Scientist: This site mixes hydrophobic and aromatic side chains on helices with acidic residues and an arginine-rich loop. A binder has to cover the greasy parts without stranding polar groups away from water. How does an antibody Fv manage that on the AlpA family phage regulatory protein from Xanthomonas?

The target sequence is: MTNNDPRASRLINSEATACLVGVALNTLAALVREGDFPAPIRLGPRATFYDRDAVRAWLDYQRDARGTVRRSPGRRSAA

The starting design is: VH: EVQLVESGGGLVQPGGSLRLSCAASEFTISLFDMSWVRQAPGKGLEWVSVILVLGIILYADSVKGRFTISRDSSKNTLYLQMNSLRAEDTAVYYCARERTPYGFRYWGQGTLVTVSS VL: DIQMTQPPSPLFASVGDRVTITCRASQSIKNNLAWYQQKPGKAPKLLIYKASTLYSGVPSRFSGSGSETEFTLTISSLQPDDFATYYCQQGGRFPLTFGQGTKVEIK

This is the structural model for those sequences.
Amino acid sequence: MTNNDPRASRLINSEATACLVGVALNTLAALVREGDFPAPIRLGPRATFYDRDAVRAWLDYQRDARGTVRRSPGRRSAA
Amino acid sequence: EVQLVESGGGLVQPGGSLRLSCAASEFTISLFDMSWVRQAPGKGLEWVSVILVLGIILYADSVKGRFTISRDSSKNTLYLQMNSLRAEDTAVYYCARERTPYGFRYWGQGTLVTVSS
Amino acid sequence: DIQMTQPPSPLFASVGDRVTITCRASQSIKNNLAWYQQKPGKAPKLLIYKASTLYSGVPSRFSGSGSETEFTLTISSLQPDDFATYYCQQGGRFPLTFGQGTKVEIK
Repeated sequence: MTNNDPRASRLINSEATACLVGVALNTLAALVREGDFPAPIRLGPRATFYDRDAVRAWLDYQRDARGTVRRSPGRRSAA
Repeated sequence: EVQLVESGGGLVQPGGSLRLSCAASEFTISLFDMSWVRQAPGKGLEWVSVILVLGIILYADSVKGRFTISRDSSKNTLYLQMNSLRAEDTAVYYCARERTPYGFRYWGQGTLVTVSS
Repeated sequence: DIQMTQPPSPLFASVGDRVTITCRASQSIKNNLAWYQQKPGKAPKLLIYKASTLYSGVPSRFSGSGSETEFTLTISSLQPDDFATYYCQQGGRFPLTFGQGTKVEIK
């Protein structure tokens, strides 16, 4: 439960990210490369992760965009 | 450079239909939120519709039920099917790429739709 | 829906003037406000986003300020190229909405 490394508790890998967003891995890669998707966090060779809260904020905009929720990534990323 | 080119505008009678196209270049249209924004002659800007990356579609109340936004990834083109057109739909129609949540960074040149008897 | 209100047009000014254009939101939009410049026959151009961030390539005489419900676009020293219509737009909630525009005209 308690975690003092904010990156360890919030990080998800590419497979988990694609699953959460609901797209194929190659579609996720295209969104990262070309689109406005949250930038990945690279922790080493072949160690690519995403901030779960940033991904959720992007996804919330995509799903709930009818104006009921204001998203603020800075407050949600209490690192 | 990113370009958006609208086409398909013209003169149509009330109750008629038109389909607008917006050809995108230098970016993949399905990877961005894409909107239509219109401007009646001598008037201000009005957001019309958006198709979001994950496929949610939203419309302004003024066009809901009459207009349909869509995209074709194979042609890298955004569409607006406009049915049951009214005089108040007369406007220049722009397609625009939204930089979520900030604003519209890229706009096409616009295409004029005139709805008149 | 969030209504965006700008003062009535036109706003008369001379080259060299400091020009301010205000925009009011009917409810808080935090800093989710953009400003656009439009000239006749042309598409709008983005000037400012997130209320105060200058878009790339926009001259530094343009600046934005404000938050929540009250916002201001400032042109520190009006140039001949700056006679145009200016729109504010909230980008935080759908439907996205624009102010009615403020035309800056020669005095």

Colleague: We can follow it mutation by mutation, comparing each variant with the incumbent, the best design so far. All the structures and binding outcomes here are computed, and none is measured. HC and LC mark the antibody's heavy and light chains, each numbered sequentially.

Scientist: The first trial is HC L54I, in CDR-H2. The leucine rests against target Val21, Trp58 and Gln62, and its backbone hydrogen-bonds to Gln62. What does its isomer do?

Colleague: The variant is a far poorer predicted binder, so the starting design stays. No reliable bound arrangement emerges. Isoleucine is similarly hydrophobic but branches closer to the backbone, which suggests that this spot is sensitive to shape.

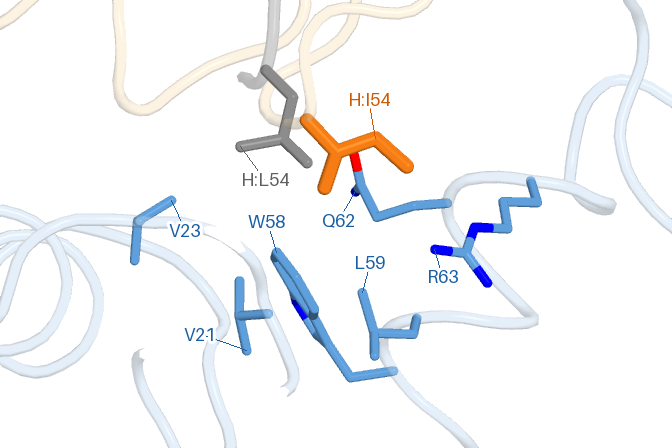
HC L54I near target Val21, Trp58 and Gln62, with the old side chain gray, the new one orange and target residues blue. The close-ups each come from a single predicted structure, whose polar contacts are dashed; the text follows the consensus of the predictions, so the two can differ.

Scientist: What about LC F94E, in CDR-L3, where the phenylalanine touches target Ala65?

Colleague: Predicted binding is about the same, and the mutation is not kept. The glutamate hydrogen-bonds to target Tyr61, forms a salt bridge with Arg70 and touches Ala65 and Arg66, while HC Leu58 loses its contact with Arg66. The new polar bonds may only repay the cost of taking a charge out of water.

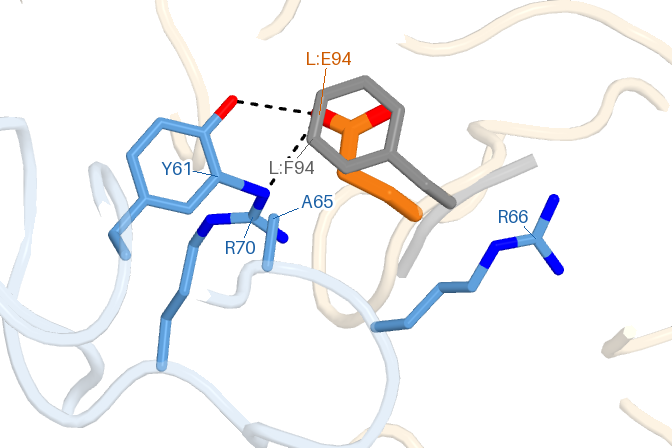
LC F94E with target Tyr61, Ala65, Arg66 and Arg70.

Scientist: HC P101Y changes a CDR-H3 proline that has no steady contact with the target. How does that fare?

Colleague: It is computed to be favorable, and the variant becomes the incumbent. The tyrosine hydrogen-bonds to target Arg70 and the backbone of Ala57, and lies against Arg70, Ser72 and Pro73. Next door, HC Thr100 gains hydrogen bonds to target Asp36. The benefit could come from the added contacts or from freeing the loop of proline's constraint, and this trial cannot separate the two.

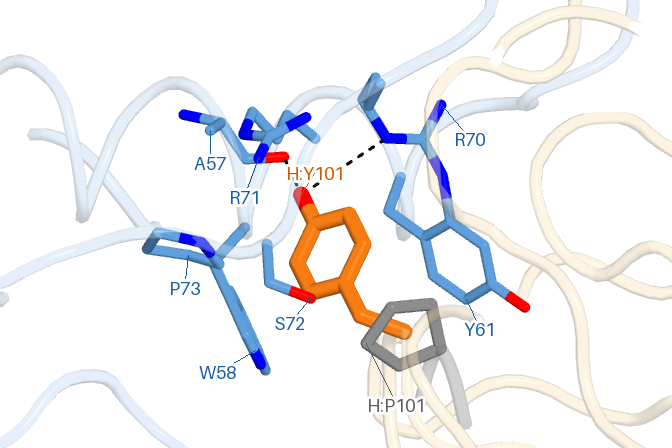
HC P101Y with target Ala57, Arg70, Ser72 and Pro73.

Scientist: In CDR-H1, HC Thr28 hydrogen-bonds to target Glu34. What happens with T28Y?

Colleague: That gives a poorer predicted binder, and threonine stays. The tyrosine leans on Glu34 without the hydrogen bond, and the binder shifts on the target. A short side chain probably places its hydroxyl at the right distance from the carboxylate, whereas the long ring cannot.

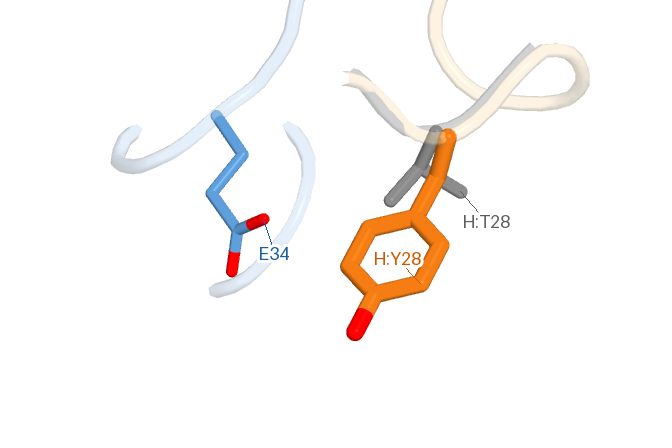
HC T28Y beside target Glu34, with the old binder superimposed on the new pose.

Scientist: And LC L96Y? That CDR-L3 leucine makes no lasting target contact.

Colleague: The mutation is computed to be roughly neutral, so the incumbent stands. The tyrosine does reach target Tyr61 with a hydrogen bond. Both hydroxyls could bond to water instead, which may be why little is gained.

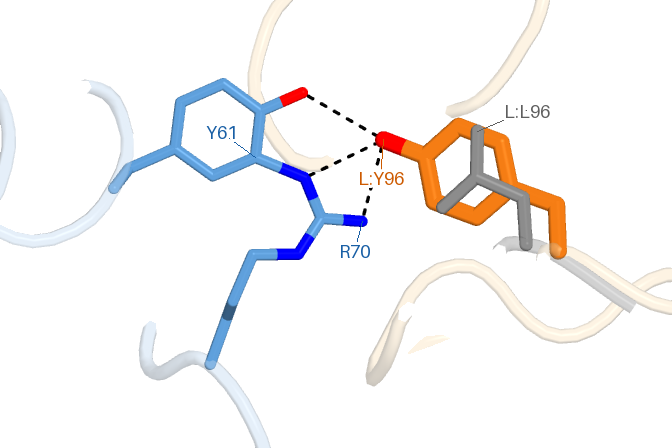
LC L96Y with target Tyr61 and Arg70.

Scientist: LC K30S shortens a CDR-L1 lysine that touches target Val69. What is the result?

Colleague: The variant is neither a better nor a poorer predicted binder, and it is set aside. Serine has no steady contact with the target, so the lysine's touch on Val69 appears dispensable.

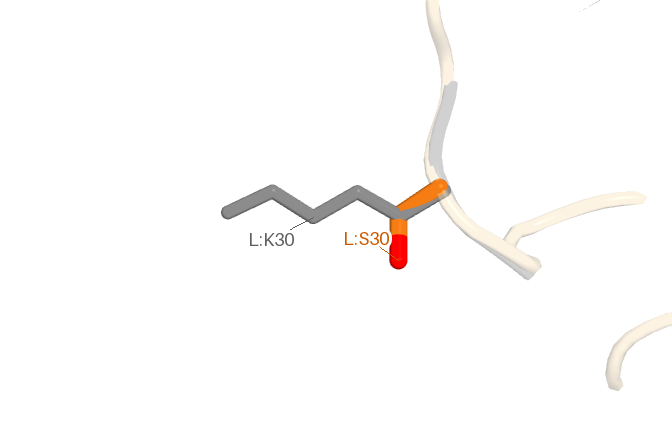
LC K30S, with the old binder superimposed on the new pose and no target residue near enough to draw.

Scientist: Back at HC Leu54, against target Val21, Trp58 and Gln62, what does L54H do?

Colleague: It is computed to be strongly unfavorable and is dropped. The prediction finds no convincing placement for the binder. A flat, polar imidazole is plausibly a poor match for the surface that valine and tryptophan offer.

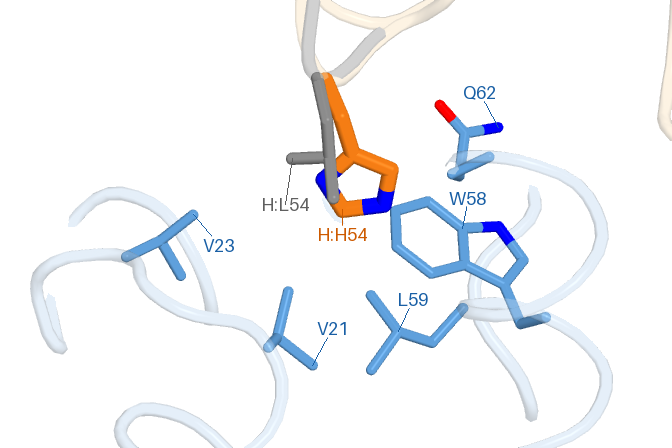
HC L54H overlaid on the earlier design's pose, near target Val21, Trp58 and Gln62.

Scientist: HC L54V puts a smaller aliphatic side chain against those same three residues. How does it compare?

Colleague: This is a much poorer predicted binder than the incumbent, again without a dependable pose, so leucine remains. Valine branches early, like isoleucine, and may also be too short to fill the space.

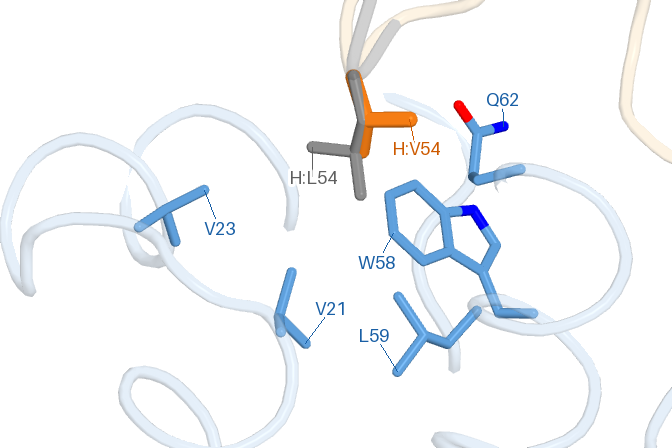
HC L54V overlaid on the earlier design's pose, near target Val21, Trp58 and Gln62.

Scientist: And HC L54F, which offers that patch a larger hydrophobic group in place of leucine?

Colleague: Phenylalanine is also computed to be very unfavorable and is not kept. With no trustworthy complex, there are no new contacts to interpret. Still, smaller, larger, polar and isomeric replacements all fare badly, so I infer that leucine's particular shape matters.

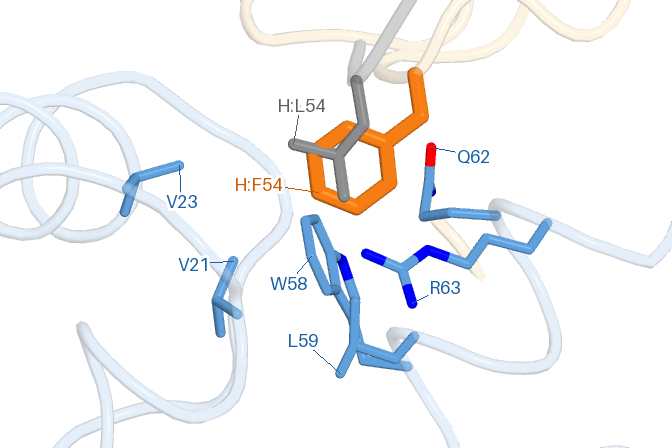
HC L54F near target Val21, Trp58, Leu59 and Gln62.

Scientist: Nearby in CDR-H2, HC Ile56 rests against target Arg63 in the incumbent. What comes of I56N?

Colleague: The result is a better predicted binder, and it takes over as the incumbent, carrying P101Y with it. The asparagine hydrogen-bonds to the backbone of Arg63. A small amide likely suits this polar stretch, where exposed backbone offers a partner that isoleucine's side chain cannot use.

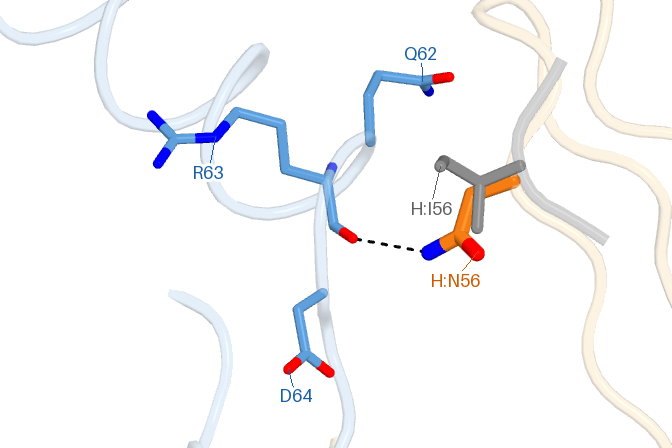
HC I56N with target Gln62, Arg63 and Asp64.

Scientist: HC Tyr101 now lies against target Arg70, Arg71 and Pro73 and hydrogen-bonds to the Arg71 backbone. What does Y101I do?

Colleague: Predicted binding hardly changes, and tyrosine is retained. Isoleucine makes no steady target contact, while HC Leu58 picks up target Ala65. Since the ring's contacts can go at little cost, the earlier gain may owe more to removing proline than to adding tyrosine.

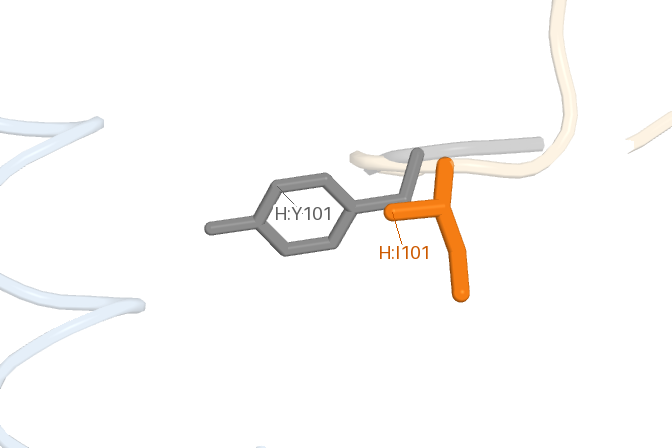
HC Y101I, with the old binder superimposed on the new pose and no target residue within drawing range.

Scientist: HC L58A trims a CDR-H2 leucine that touches target Arg66. Where does that leave things?

Colleague: It is computed to be about neutral and is not carried forward. The binder shifts, with the alanine touching target Ala65 and HC Glu98 settling against Tyr61. HC Asn56 loses its bond to the Arg63 backbone, HC Tyr101 leaves Pro73, and LC Lys30 leaves Val69. The contacts do not explain why this balances out.

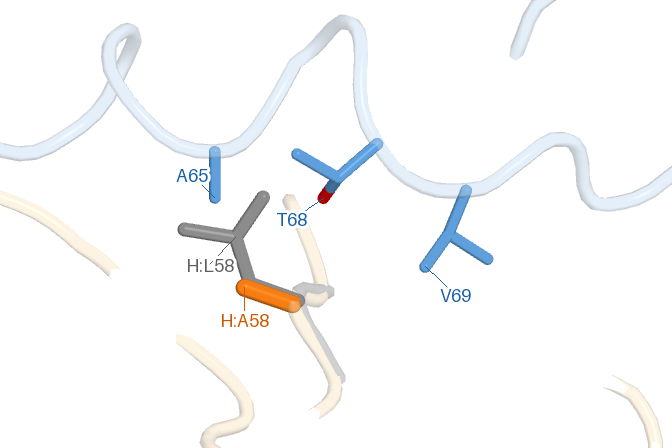
HC L58A near target Ala65, Thr68 and Val69, with the old binder superimposed on the new pose.

Scientist: In the incumbent, LC Phe94 touches both target Tyr61 and Ala65. How about F94Y?

Colleague: The two are comparable predicted binders, so phenylalanine stays. Tyrosine keeps both contacts and adds a hydrogen bond to Tyr61. As with glutamate here, that bond brings no clear benefit, and the position seems tolerant.

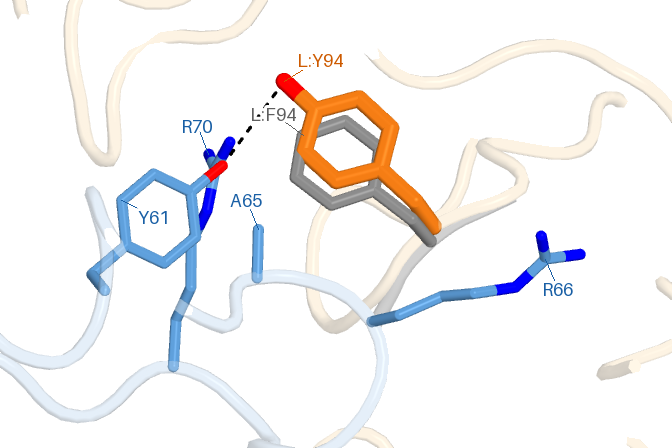
LC F94Y with target Tyr61, Ala65, Arg66 and Arg70.

Scientist: HC L31N alters a CDR-H1 leucine that sits against Ala30, Leu31 and Glu34 of the target. What follows?

Colleague: The mutation is computed to be unfavorable and is discarded. Asparagine still touches target Leu31 and hydrogen-bonds to Glu34, but the Ala30 contact goes, as does the bond from HC Thr28 to Glu34. It seems to give up hydrophobic cover merely to trade one hydrogen bond for another.

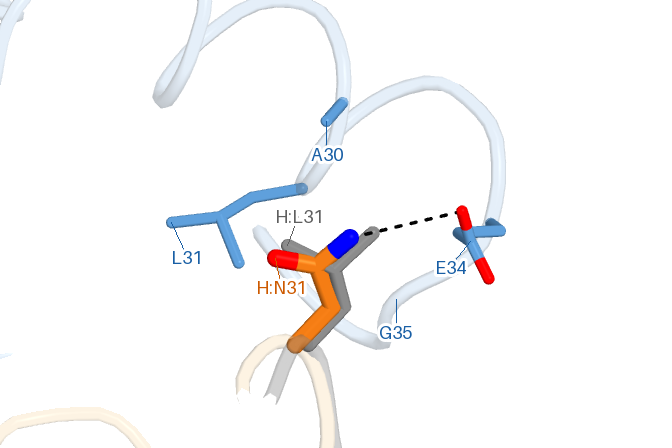
HC L31N with target Ala30, Leu31, Glu34 and Gly35.

Scientist: In CDR-H3, HC Glu98 hydrogen-bonds to target Tyr61 and forms a salt bridge with Arg70. What does E98L do?

Colleague: It yields a better predicted binder and becomes the incumbent. The leucine only grazes target Asp36 and Tyr61, while HC Phe32 gains contact with Asp36. Those contacts alone hardly explain the gain. Perhaps the glutamate costs more to desolvate than its bonds return, or its charge sits badly near Asp36.

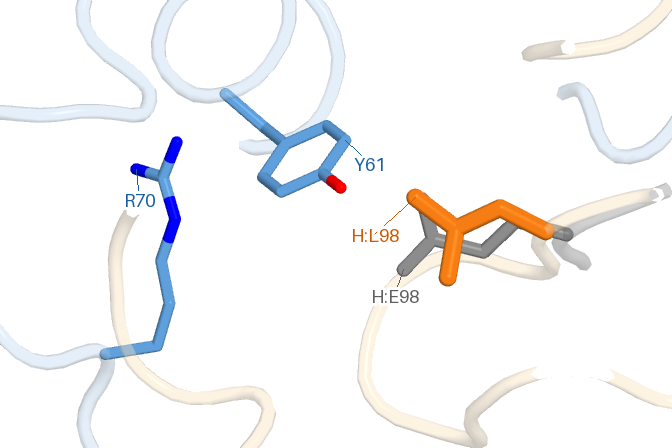
HC E98L with target Tyr61 and Arg70.

Scientist: Which design comes out best overall?

Colleague: The one carrying HC P101Y, I56N and E98L, with LC unchanged. It is a far better predicted binder than the start, though its modelled interface is only moderately confident.

Its sequence is: VH: EVQLVESGGGLVQPGGSLRLSCAASEFTISLFDMSWVRQAPGKGLEWVSVILVLGNILYADSVKGRFTISRDSSKNTLYLQMNSLRAEDTAVYYCARLRTYYGFRYWGQGTLVTVSS VL: DIQMTQPPSPLFASVGDRVTITCRASQSIKNNLAWYQQKPGKAPKLLIYKASTLYSGVPSRFSGSGSETEFTLTISSLQPDDFATYYCQQGGRFPLTFGQGTKVEIK

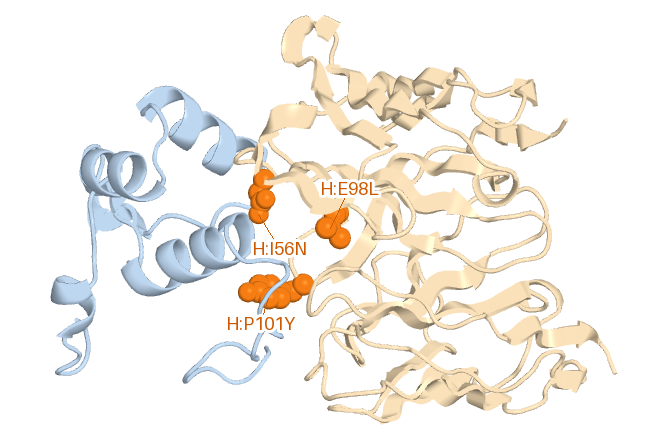
The whole final complex, with the target pale blue, the binder pale orange and side chains that differ from the start as orange spheres.

Scientist: So what does this target want from a binder?

Colleague: The predictions favor leucine at HC 54, fitted against target Val21, Trp58 and Gln62. Gln62 also forms hydrogen bonds with HC Asp33 and the backbone of HC Val53 and Leu54, and in the final model its own backbone is the partner of HC Asn56, where a small amide is preferred to isoleucine. Around target Ala30, Leu31 and Glu34, the predictions favor a hydrophobic side chain at HC 31 and a short hydrogen-bonding one at HC 28.

In CDR-H3, they prefer leucine to glutamate at HC 98 and tyrosine to proline at HC 101, where isoleucine does about as well. HC Arg99 pairs with target Asp36 in the final model, though no trial tests it. HC 58 and LC 30, 94 and 96 tolerate the changes tried. The things to avoid are reshaping HC Leu54, putting bulk at HC 28, making HC 31 polar, and assuming that an extra hydrogen bond or salt bridge must improve predicted binding.